A glutamate sits on an exposed strand of diacylglycerol kinase from Chitinophagaceae, with a histidine and an arginine on a strand nearby. The site around it mixes charged side chains with leucine, valine and methionine, and a 79-residue minibinder meets it mainly with its own strands.

The target sequence: MQTALIIHNPGAGDQEHSKQGLLQLMQSQGYDCRYFSTKKDGWEKLDADADLIVVVGGDGTVGKVIDALIHQKLHQKIPLALLPAGTANNIASALGITGDPEEIVAAWQPGLIKKFDVGLFHHKEQDSIFLEGAGFGLFPKLLIEMKKLDDKQQSADESLQTALQTLHSIVTTAKSRYCKLELDGEDHSGDYLLLEIMNTRTIGPNLVLAPQADPGDGHFDAVWIREDERNKLLEYLQHRLNREDAHPPFHSVSCRRIHLEWAGAQWHLDSALEKLQKPPVTASIELVPEMLQFLLPAKASVI

The starting binder: DRYRFRDYDITLLDRWRFGDRFTFIFRVEHDGDVYFFVVRLYDPRRRARLYQFPLLGSVGDFDPAFLRYLERLARRLMR

The predicted pose of the binder on its target:
């Protein structure tokens, strides 16, 4: 008999998953369950005796549960299972978790655990973690503009189309910024429109930046567009808006240690925007390998 | 890359130098729990600074003797 702790954001996605429906599903598969809503106080105190923590929500909900898990020292004791219920689900996508909750739960295999690496962002003698990506340039600007549009109910495809339109508009006027950049000891300094250190394959509204990323392989993908590739990026975005095949202009390398000095003042960690009053932003990014454990369904693809 | 201090089992996961700053990432097992410590040593001349980032939480929950051991270990590994 396995005990499961369900942490559910009932406001995520289309809101069709009820407490009773989730409990009935989990119980039908032999789990003894306790349920908590993220909309109510108390869910952050995770039951240390649980065998599994099931997160029902999007990337933001996953991040909040992971913060609670780490704070309670449970991240190496209790695996997480995901039932994706957000619009993007970048973390679940990187783990190959797709399908309806019934299919996912039925396919869980005891002991099918994926280790998940966590990014460590060091700035001004403080450390923060990220699960998806850390970045500079176009994506912080995109996040700002997308928050202005956040009142609309959109499907995943509609959200991606809106993001592509918004990014195209931003690219026409955005300034590149100089970045003194070192990737695993190699100099990559230059003028960047976009610089992203990716742990997952996608970011934001499922925007694909690092299709080869594996959050369990001990590496990031550093992804970039330089100033002299602005027109290539505009052409690519126009093709995507027209739903035409196009070669993505993103460069990438595998790396695990990044040092940078960004001549702007804004960056992001996952969906969180950060800024200073004045440039530059000086940061180091390192990888903490195998910090988290995820239970995968038997059909999950990794990579 | 394994070390022991009393009932703490310590594994060095990464060691990285950038300029004069050293970063060490340790996995620490103690009393059935696993922690991740980041030790950053700044100022390379005469003044070194220990900056720990244990489990994204407070260092005040840990035995001071262990914290001192980890700092000394990181300084030894700088060489």
């Amino acid at each position: 008999m396995q005990t499961a702790l369900i942490i559910h954001n009932p406001g995520a996605g289309d809101q069709e998953h009820s407490k009773q429906g989730l409990l009935q599903l989990m119980q039908s598969q032999g789990y003894d369950c306790r349920y908590f809503s993220t909309k109510k106080d108390g869910w952050e105190k995770l039951d240390a005796d649980a065998d599994l923590i099931v997160v029902v929500g999007g990337d933001g909900t996953v991040g909040k549960v992971i913060d609670a898990l780490i704070h309670q020292k449970l991240h190496q004791k209790i695996p997480l299972a995901l039932l994706p219920a957000g619009t993007a689900n970048n973390i679940a996508s990187a783990l190959g978790i797709t399908g309806d909750p019934e299919e996912i739960v039925a396919a869980w295999q005891p002991g099918l655990i994926k280790k998940f690496d966590v990014g460590l962002f060091h700035h001004k003698e403080q450390d923060s973690i990220f699960l998806e990506g850390a970045g500079f340039g176009l994506f912080p600007k995109l996040l700002i503009e997308m928050k202005k549009l956040d009142d609309k109910q959109q499907s995943a495809d509609e959200s991606l189309q809106t993001a592509l339109q918004t990014l195209h508009s931003i690219v026409t006027t955005a300034k590149s910024r100089y970045c003194k950049l070192e990737l695993d000891g190699e100099d990559h300094s230059g003028d960047y429109l976009l610089l992203e250190i990716m742990n997952t394959r996608t970011i934001g509204p499922n925007l694909v930046l690092a299709p080869q990323a594996d959050p369990g392989d001990g590496h990031f993908d550093a992804v970039w567009i330089r100033e002299d590739e602005r027109n290539k990026l505009l052409e690519y975005l126009q093709h995507r808006l027209n739903r035409e095949d196009a070669h993505p202009p993103f460069h990438s390398v595998s790396c695990r240690r990044i040092h940078l000095e960004w001549a702007g003042a804004q960056w992001h960690l996952d969906s969180a925007l950060e800024k200073l009053q004045k440039p530059p932003v000086t940061a180091s990014i390192e990888l903490v390998p195998e910090m988290l454990q995820f239970l995968l369904p038997a059909k999950a693809s990794v990579i | 890359d394994r070390y022991r201090f009393r009932d703490y089992d310590i594994t060095l996961l990464d060691r990285w130098r950038f300029g004069d700053r050293f970063t060490f990432i340790f996995r620490v097992e103690h009393d059935g729990d696993v922690y991740f410590f980041v030790v950053r040593l700044y100022d390379p001349r005469r003044r070194a600074r220990l900056y720990q980032f244990p489990l994204l939480g407070s260092v005040g929950d840990f035995d001071p003797a262990f914290l001192r051991y980890l700092e000394r270990l990181a300084r030894r590994l700088m060489r």

All structures and changes in binding here are computed, not measured. Each design applies substitutions to the best binder so far and is compared with it.

Problem: True or false: compared with the starting binder, Arg15Ala/Trp16Tyr/Gly60Ser changes predicted binding very little.

Solution: False; predicted binding improves, and all three substitutions carry forward. On the binder's second strand, Trp16 lies against target Arg257, Ile258, His259, Ser284 and Glu286. Tyrosine covers less ground, but it hydrogen-bonds to Glu286, which binder Ile25 now also touches. Position 15 only grazes the target and loop position 60 makes no lasting contact, so tyrosine is the likeliest contributor, though it is not tested alone.

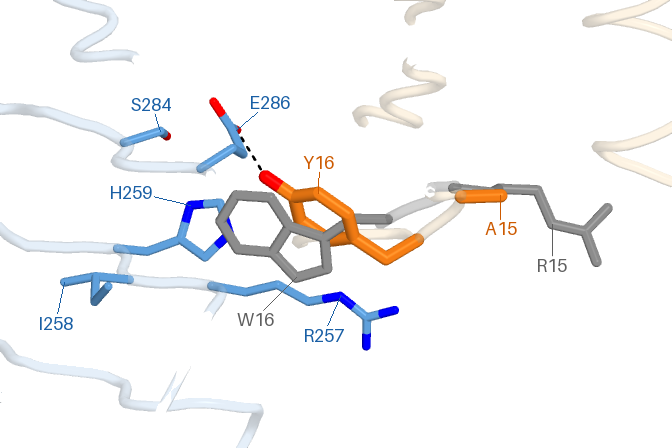
Trp16Tyr and Arg15Ala near target Arg257, His259 and Glu286, with old side chains gray, new ones orange and target residues blue. These views use one predicted model apiece and draw its polar contacts as dashes; a bond that most other predictions lack is treated as absent in the text.

Problem: Is Leu13Phe/Tyr42Leu/Leu56Trp expected to increase affinity?

Solution: No; a large decrease is expected, and the binder has no reliable modelled position. Beforehand, binder Leu13 rests on target Pro289, Tyr42 hydrogen-bonds to target Glu125, and loop residue Leu56 brushes target Ile70 and His71. Leucine cannot make that hydrogen bond, and the larger rings may crowd the interface, but the cause is unresolved.

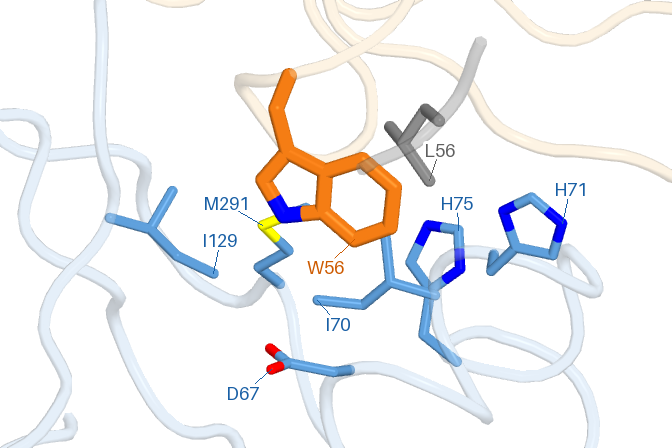
Leu56Trp, laid onto the earlier design's pose, near target Ile70, His71 and Ile129.

Problem: Hypothetically, would Arg49Glu make this binder worse or better?

Solution: Neither, by prediction, so arginine stays. On the binder's fifth strand, Arg49 forms a salt bridge with target Glu125, and glutamate puts two negative charges close together instead. That so little changes suggests the pair matters little, perhaps because water screens it.

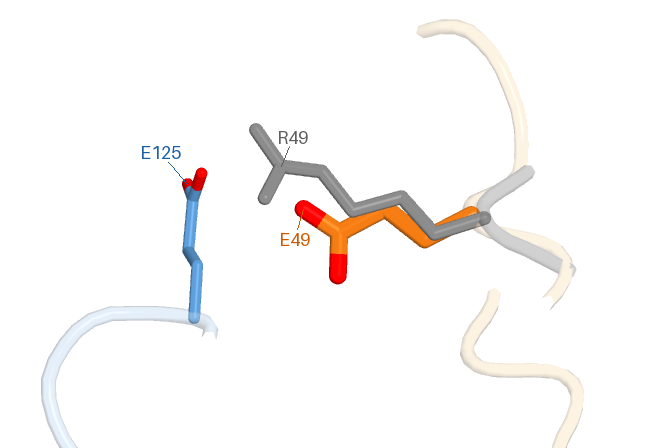
Arg49Glu beside target Glu125.

Problem: Does Pro54Ala leave predicted affinity intact?

Solution: Yes, it is about the same, and the substitution is not kept. Alanine sits against target Asp127, which proline only skims. Binder Leu56 gains packing on target Ile129 and Met291, and binder Arg21 bonds to target His259. However, binder Phe53 leaves target Leu120 and Met291, and binder Arg49 packs less on target Glu125. The gains and losses appear to cancel.

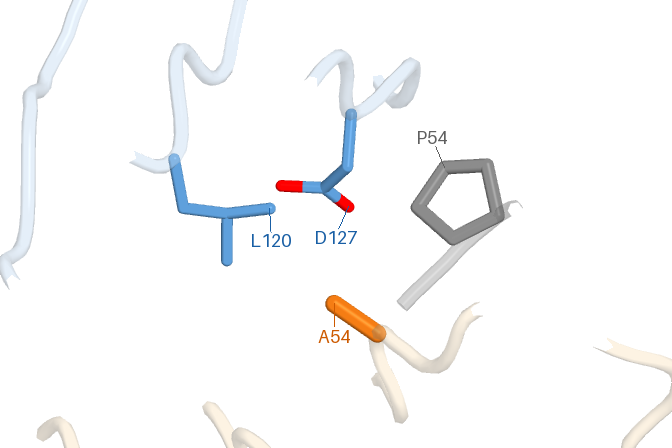
Pro54Ala near target Leu120 and Asp127, with the old binder laid onto the new pose.

Problem: Would you expect Leu55Ile to destabilise the complex?

Solution: No, the complex is predicted to be more stable, and this becomes the best design so far. In a binder loop, Leu55 hardly reaches target His71, whereas isoleucine settles onto the hydrophobic patch of target Leu120, Val288 and Met291. Binder Arg21 bonds to target His259, and binder Thr23 meets target Glu286. Binder Phe53 and Arg49 lose the same packing as in the previous design, but here isoleucine covers the vacated patch. Its branching, closer to the backbone, probably fits that surface better.

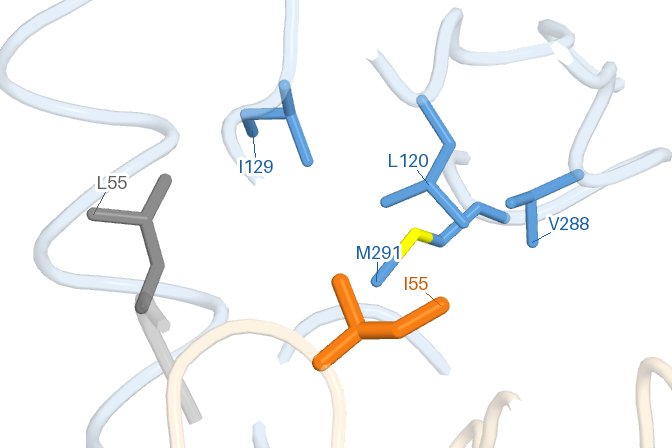
Leu55Ile with target Leu120, Val288 and Met291, the old binder laid onto the new pose.

Problem: True or false: Phe18Arg changes predicted binding very little.

Solution: True, so phenylalanine remains. On the binder's second strand, Phe18 lies against target Glu182 and His259. Arginine keeps the histidine contact and forms a salt bridge with the glutamate. The cost of pulling charges out of water may offset that attraction.

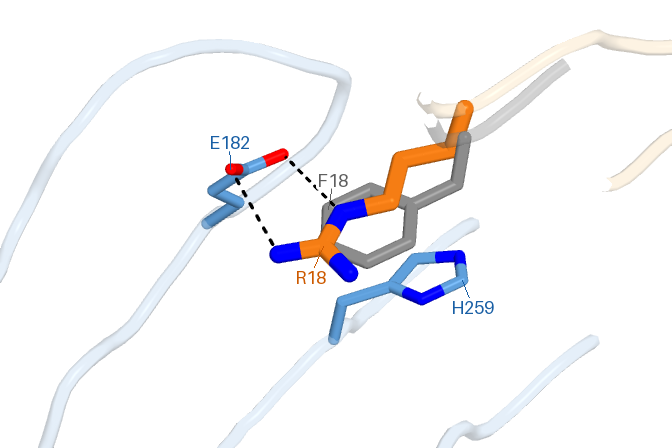
Phe18Arg beside target Glu182 and His259.

Problem: Is Asp14Lys/Phe18His/Tyr51Arg expected to increase affinity?

Solution: No; a steep decrease is expected. Binder Asp14 forms salt bridges with target Arg256 and Arg257, while lysine brings a positive charge near Arg256 and touches target Pro289. Binder His18 hydrogen-bonds to target Glu182 and His259, and binder Arg51 turns packing on target Glu125 into a salt bridge. Elsewhere, binder Tyr16 loses its bond to His259 and binder Ile25 leaves target Glu286. The charge reversal is the natural suspect, though it is not isolated.

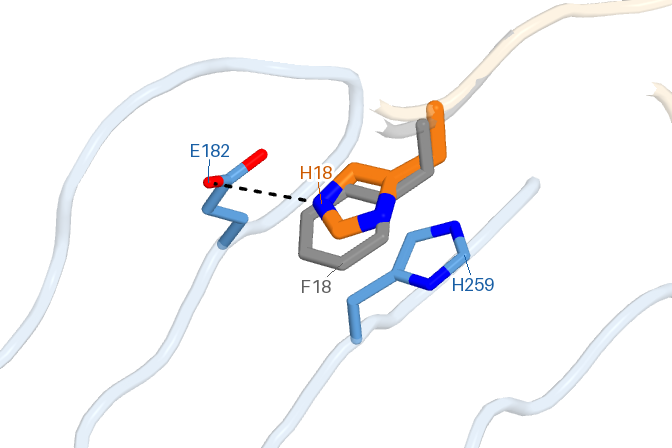
Phe18His beside target Glu182 and His259.

Problem: Hypothetically, would Ala15Val/Arg27Lys/Val34Ile make this binder worse or better?

Solution: Much worse, the prediction says. Locally little happens: binder position 15 loses a faint contact with target Arg257, position 27 still grazes target Gln76, and position 34 still packs against it. But binder Tyr16 loses its hold on target His259 and its hydrogen bond to target Glu286, which bonds to binder Thr23 instead. Disturbing the tyrosine may explain the drop, though which substitution does so is unclear.

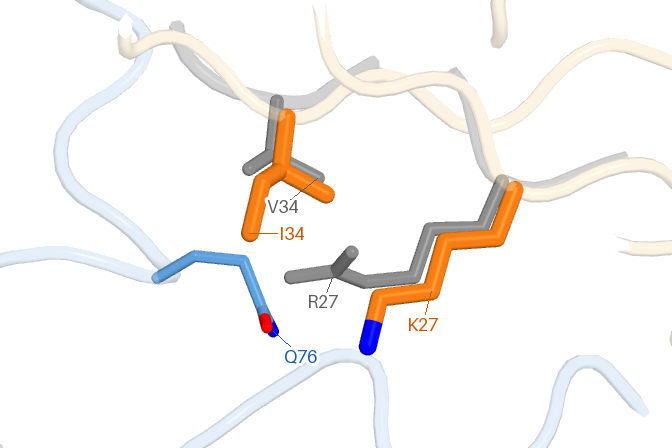
Val34Ile and Arg27Lys near target Gln76.

Problem: Does Leu13Tyr/Val38Pro/Leu56Met leave predicted affinity intact?

Solution: No, it drops sharply, and the modelled arrangement is uncertain. All three original side chains make nonpolar contacts: binder Leu13 with target Pro289, Val38 with target Leu120, and Leu56 with target Ile70, His71 and Ile129. Proline lacks a backbone NH and could disrupt the binder's fourth strand, but the other substitutions may share the blame.

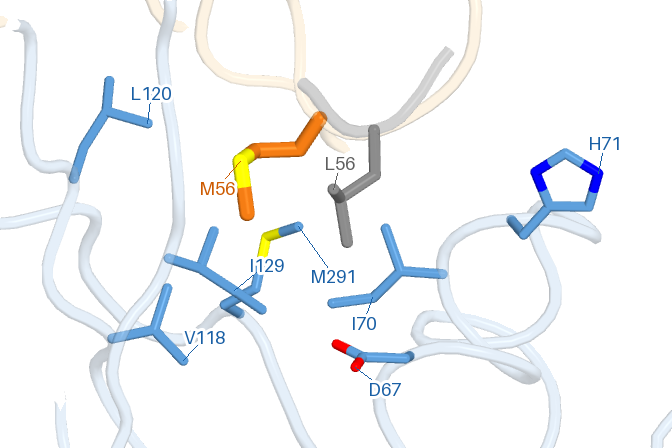
Leu56Met near target Ile70, His71 and Ile129.

Problem: Would you expect Leu13Ala/Arg21Gln/Phe36Met to destabilise the complex?

Solution: Yes, it is likely destabilised severely, with no dependable placement of the binder. Alanine offers target Pro289 less surface than leucine does. Glutamine may not reach target His259 and Ser284, the hydrogen-bond partners of binder Arg21. Methionine replaces a fourth-strand ring that spans target His75, Gln76, Val288 and Met291. Any of these could matter.

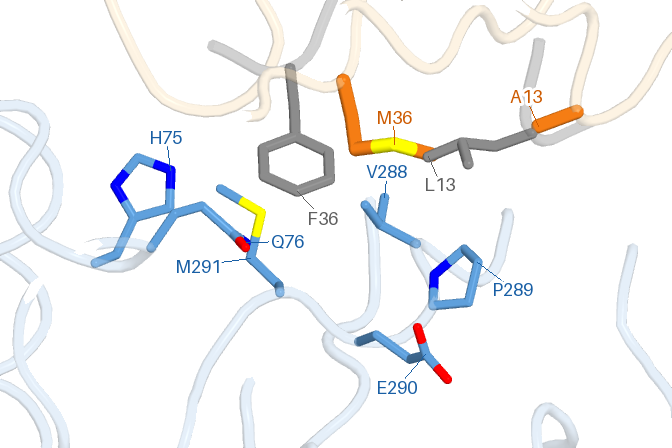
Phe36Met and Leu13Ala near target His75, Gln76, Val288, Pro289 and Met291.

Problem: True or false: Phe18Ala/Asp33Glu/Val38Ile changes predicted binding very little.

Solution: False; predicted binding deteriorates greatly. Binder Glu33 preserves the contacts with target Lys73 and Lys77, and binder Ile38 still meets target Leu120. Alanine at 18, however, falls short of target Glu182 and His259. Binder Tyr16 and Arg21 also lose their bonds to His259, and binder Thr23 leaves target Glu286. A long side chain at 18 may help hold this region together.

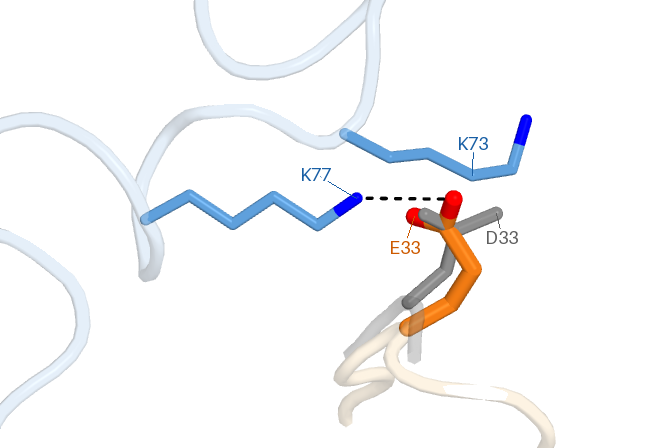
Asp33Glu beside target Lys73 and Lys77.

Problem: Is Leu13Ala/Thr23Tyr/Arg49Asn expected to increase affinity?

Solution: No; a large decrease is expected, and how the binder sits is in doubt. Alanine again trims the side chain facing target Pro289. On the third strand, tyrosine may be too bulky where threonine touches target Glu286. Binder Arg49 scarcely contacts target Glu125 by now and tolerated glutamate earlier, so it seems the least likely cause.

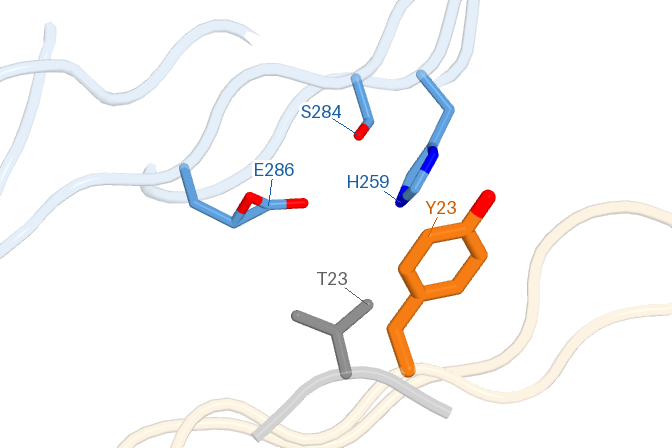
Thr23Tyr near target His259, Ser284 and Glu286.

Problem: Hypothetically, would Phe18Glu/Phe53Leu/Gly57His make this binder worse or better?

Solution: Far worse in the prediction, which finds no convincing fit. Binder Phe53 only brushes target Asp127 beforehand, and loop residue Gly57 has no stable partner. Glutamate at 18 would face target Glu182, so repulsion is plausible, but the substitutions cannot be judged separately.

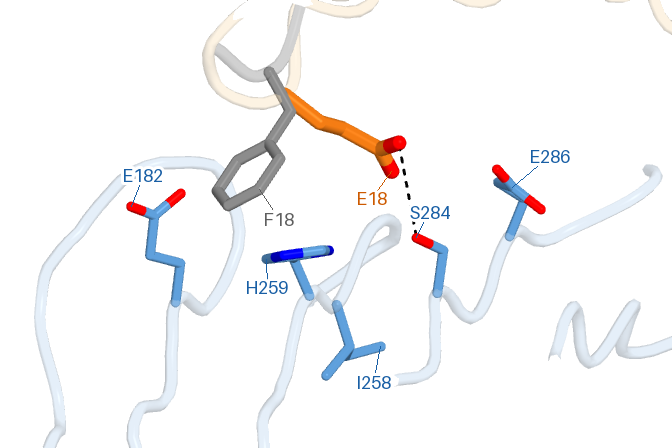
Phe18Glu near target Glu182 and His259.

Problem: Does Leu13Phe/Phe18Met/Tyr35Glu leave predicted affinity intact?

Solution: No, it falls steeply. Binder Phe13 still touches target Pro289, and binder Glu35 lies against target Lys73 as tyrosine did, without forming a salt bridge. Binder Met18 keeps target His259 but loses target Glu182, while binder Tyr16 and Arg21 both give up bonds to His259. Once more, a decline accompanies loosening around that histidine.

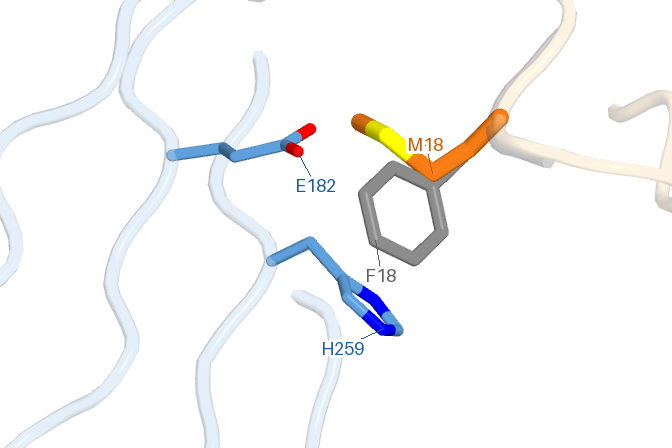
Phe18Met beside target Glu182 and His259.

Problem: Would you expect Phe18Arg/Arg45Asn/Gly57His to destabilise the complex?

Solution: No, it is likely stabilised, and all three substitutions are kept. Binder Arg18 again pairs with target Glu182 and rests on His259, while loop position 45 stays clear of the target. Unlike glycine, binder His57 packs on target Ile70 and hydrogen-bonds to the backbone of Ile70 and His71, at a helix end. Binder Asp33 gains a salt bridge with target Lys73, and binder Tyr51 engages target Asp127, although binder Arg21 loses its bonds to target His259 and Ser284. Since Phe18Arg alone changes little, His57 is the likeliest contributor. It is never tested alone, however, and it does not rescue the earlier design containing Glu18.

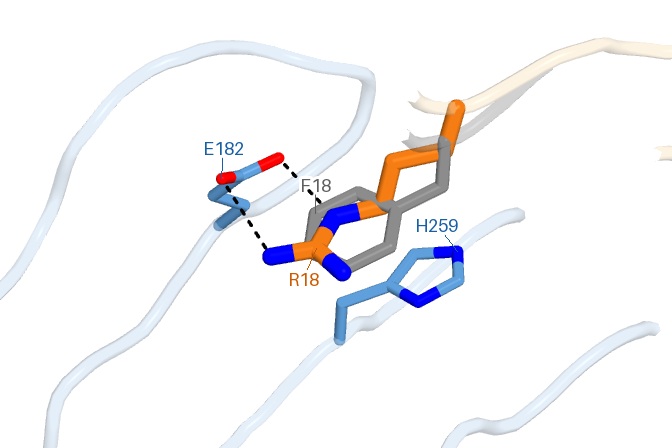
Phe18Arg beside target Glu182 and His259.

This last design is the best overall, predicted to bind far better than the start, with a confidently modelled interface.

Its sequence: DRYRFRDYDITLLDAYRRGDRFTFIFRVEHDGDVYFFVVRLYDPNRRARLYQFPILHSVSDFDPAFLRYLERLARRLMR

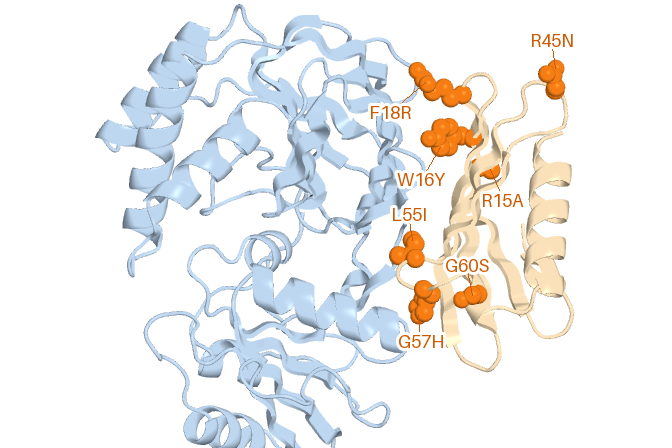
The final complex, with the target pale blue, the binder pale orange and side chains that differ from the start as orange spheres.

The predictions favor a binder that covers target Leu120, Val288 and Met291 with hydrophobic side chains: Phe36, Val38 and, with the clearest evidence, Ile55. Beside these, binder Leu56 and His57 meet the target helix at Ile70 and His71, combining packing with backbone hydrogen bonds.

On the polar strands, the predictions favor tyrosine at binder position 16, bonded to target His259 and Glu286, and phenylalanine or arginine at 18, reaching both Glu182 and His259. Complementary charges complete the modelled interface: binder Asp14 faces target Arg256 and Arg257, binder Asp33 faces target Lys73 and Lys77, and binder Arg40 faces target Asp127 and Glu286. The charge at binder position 49 seems to matter little.

The predictions disfavor designs that replace binder Leu13, put a positive charge at 14, shrink or acidify 18, place proline at 38, or loosen Tyr16 from target His259. Each of these warnings comes from combined substitutions, so it marks a risk rather than an established cause.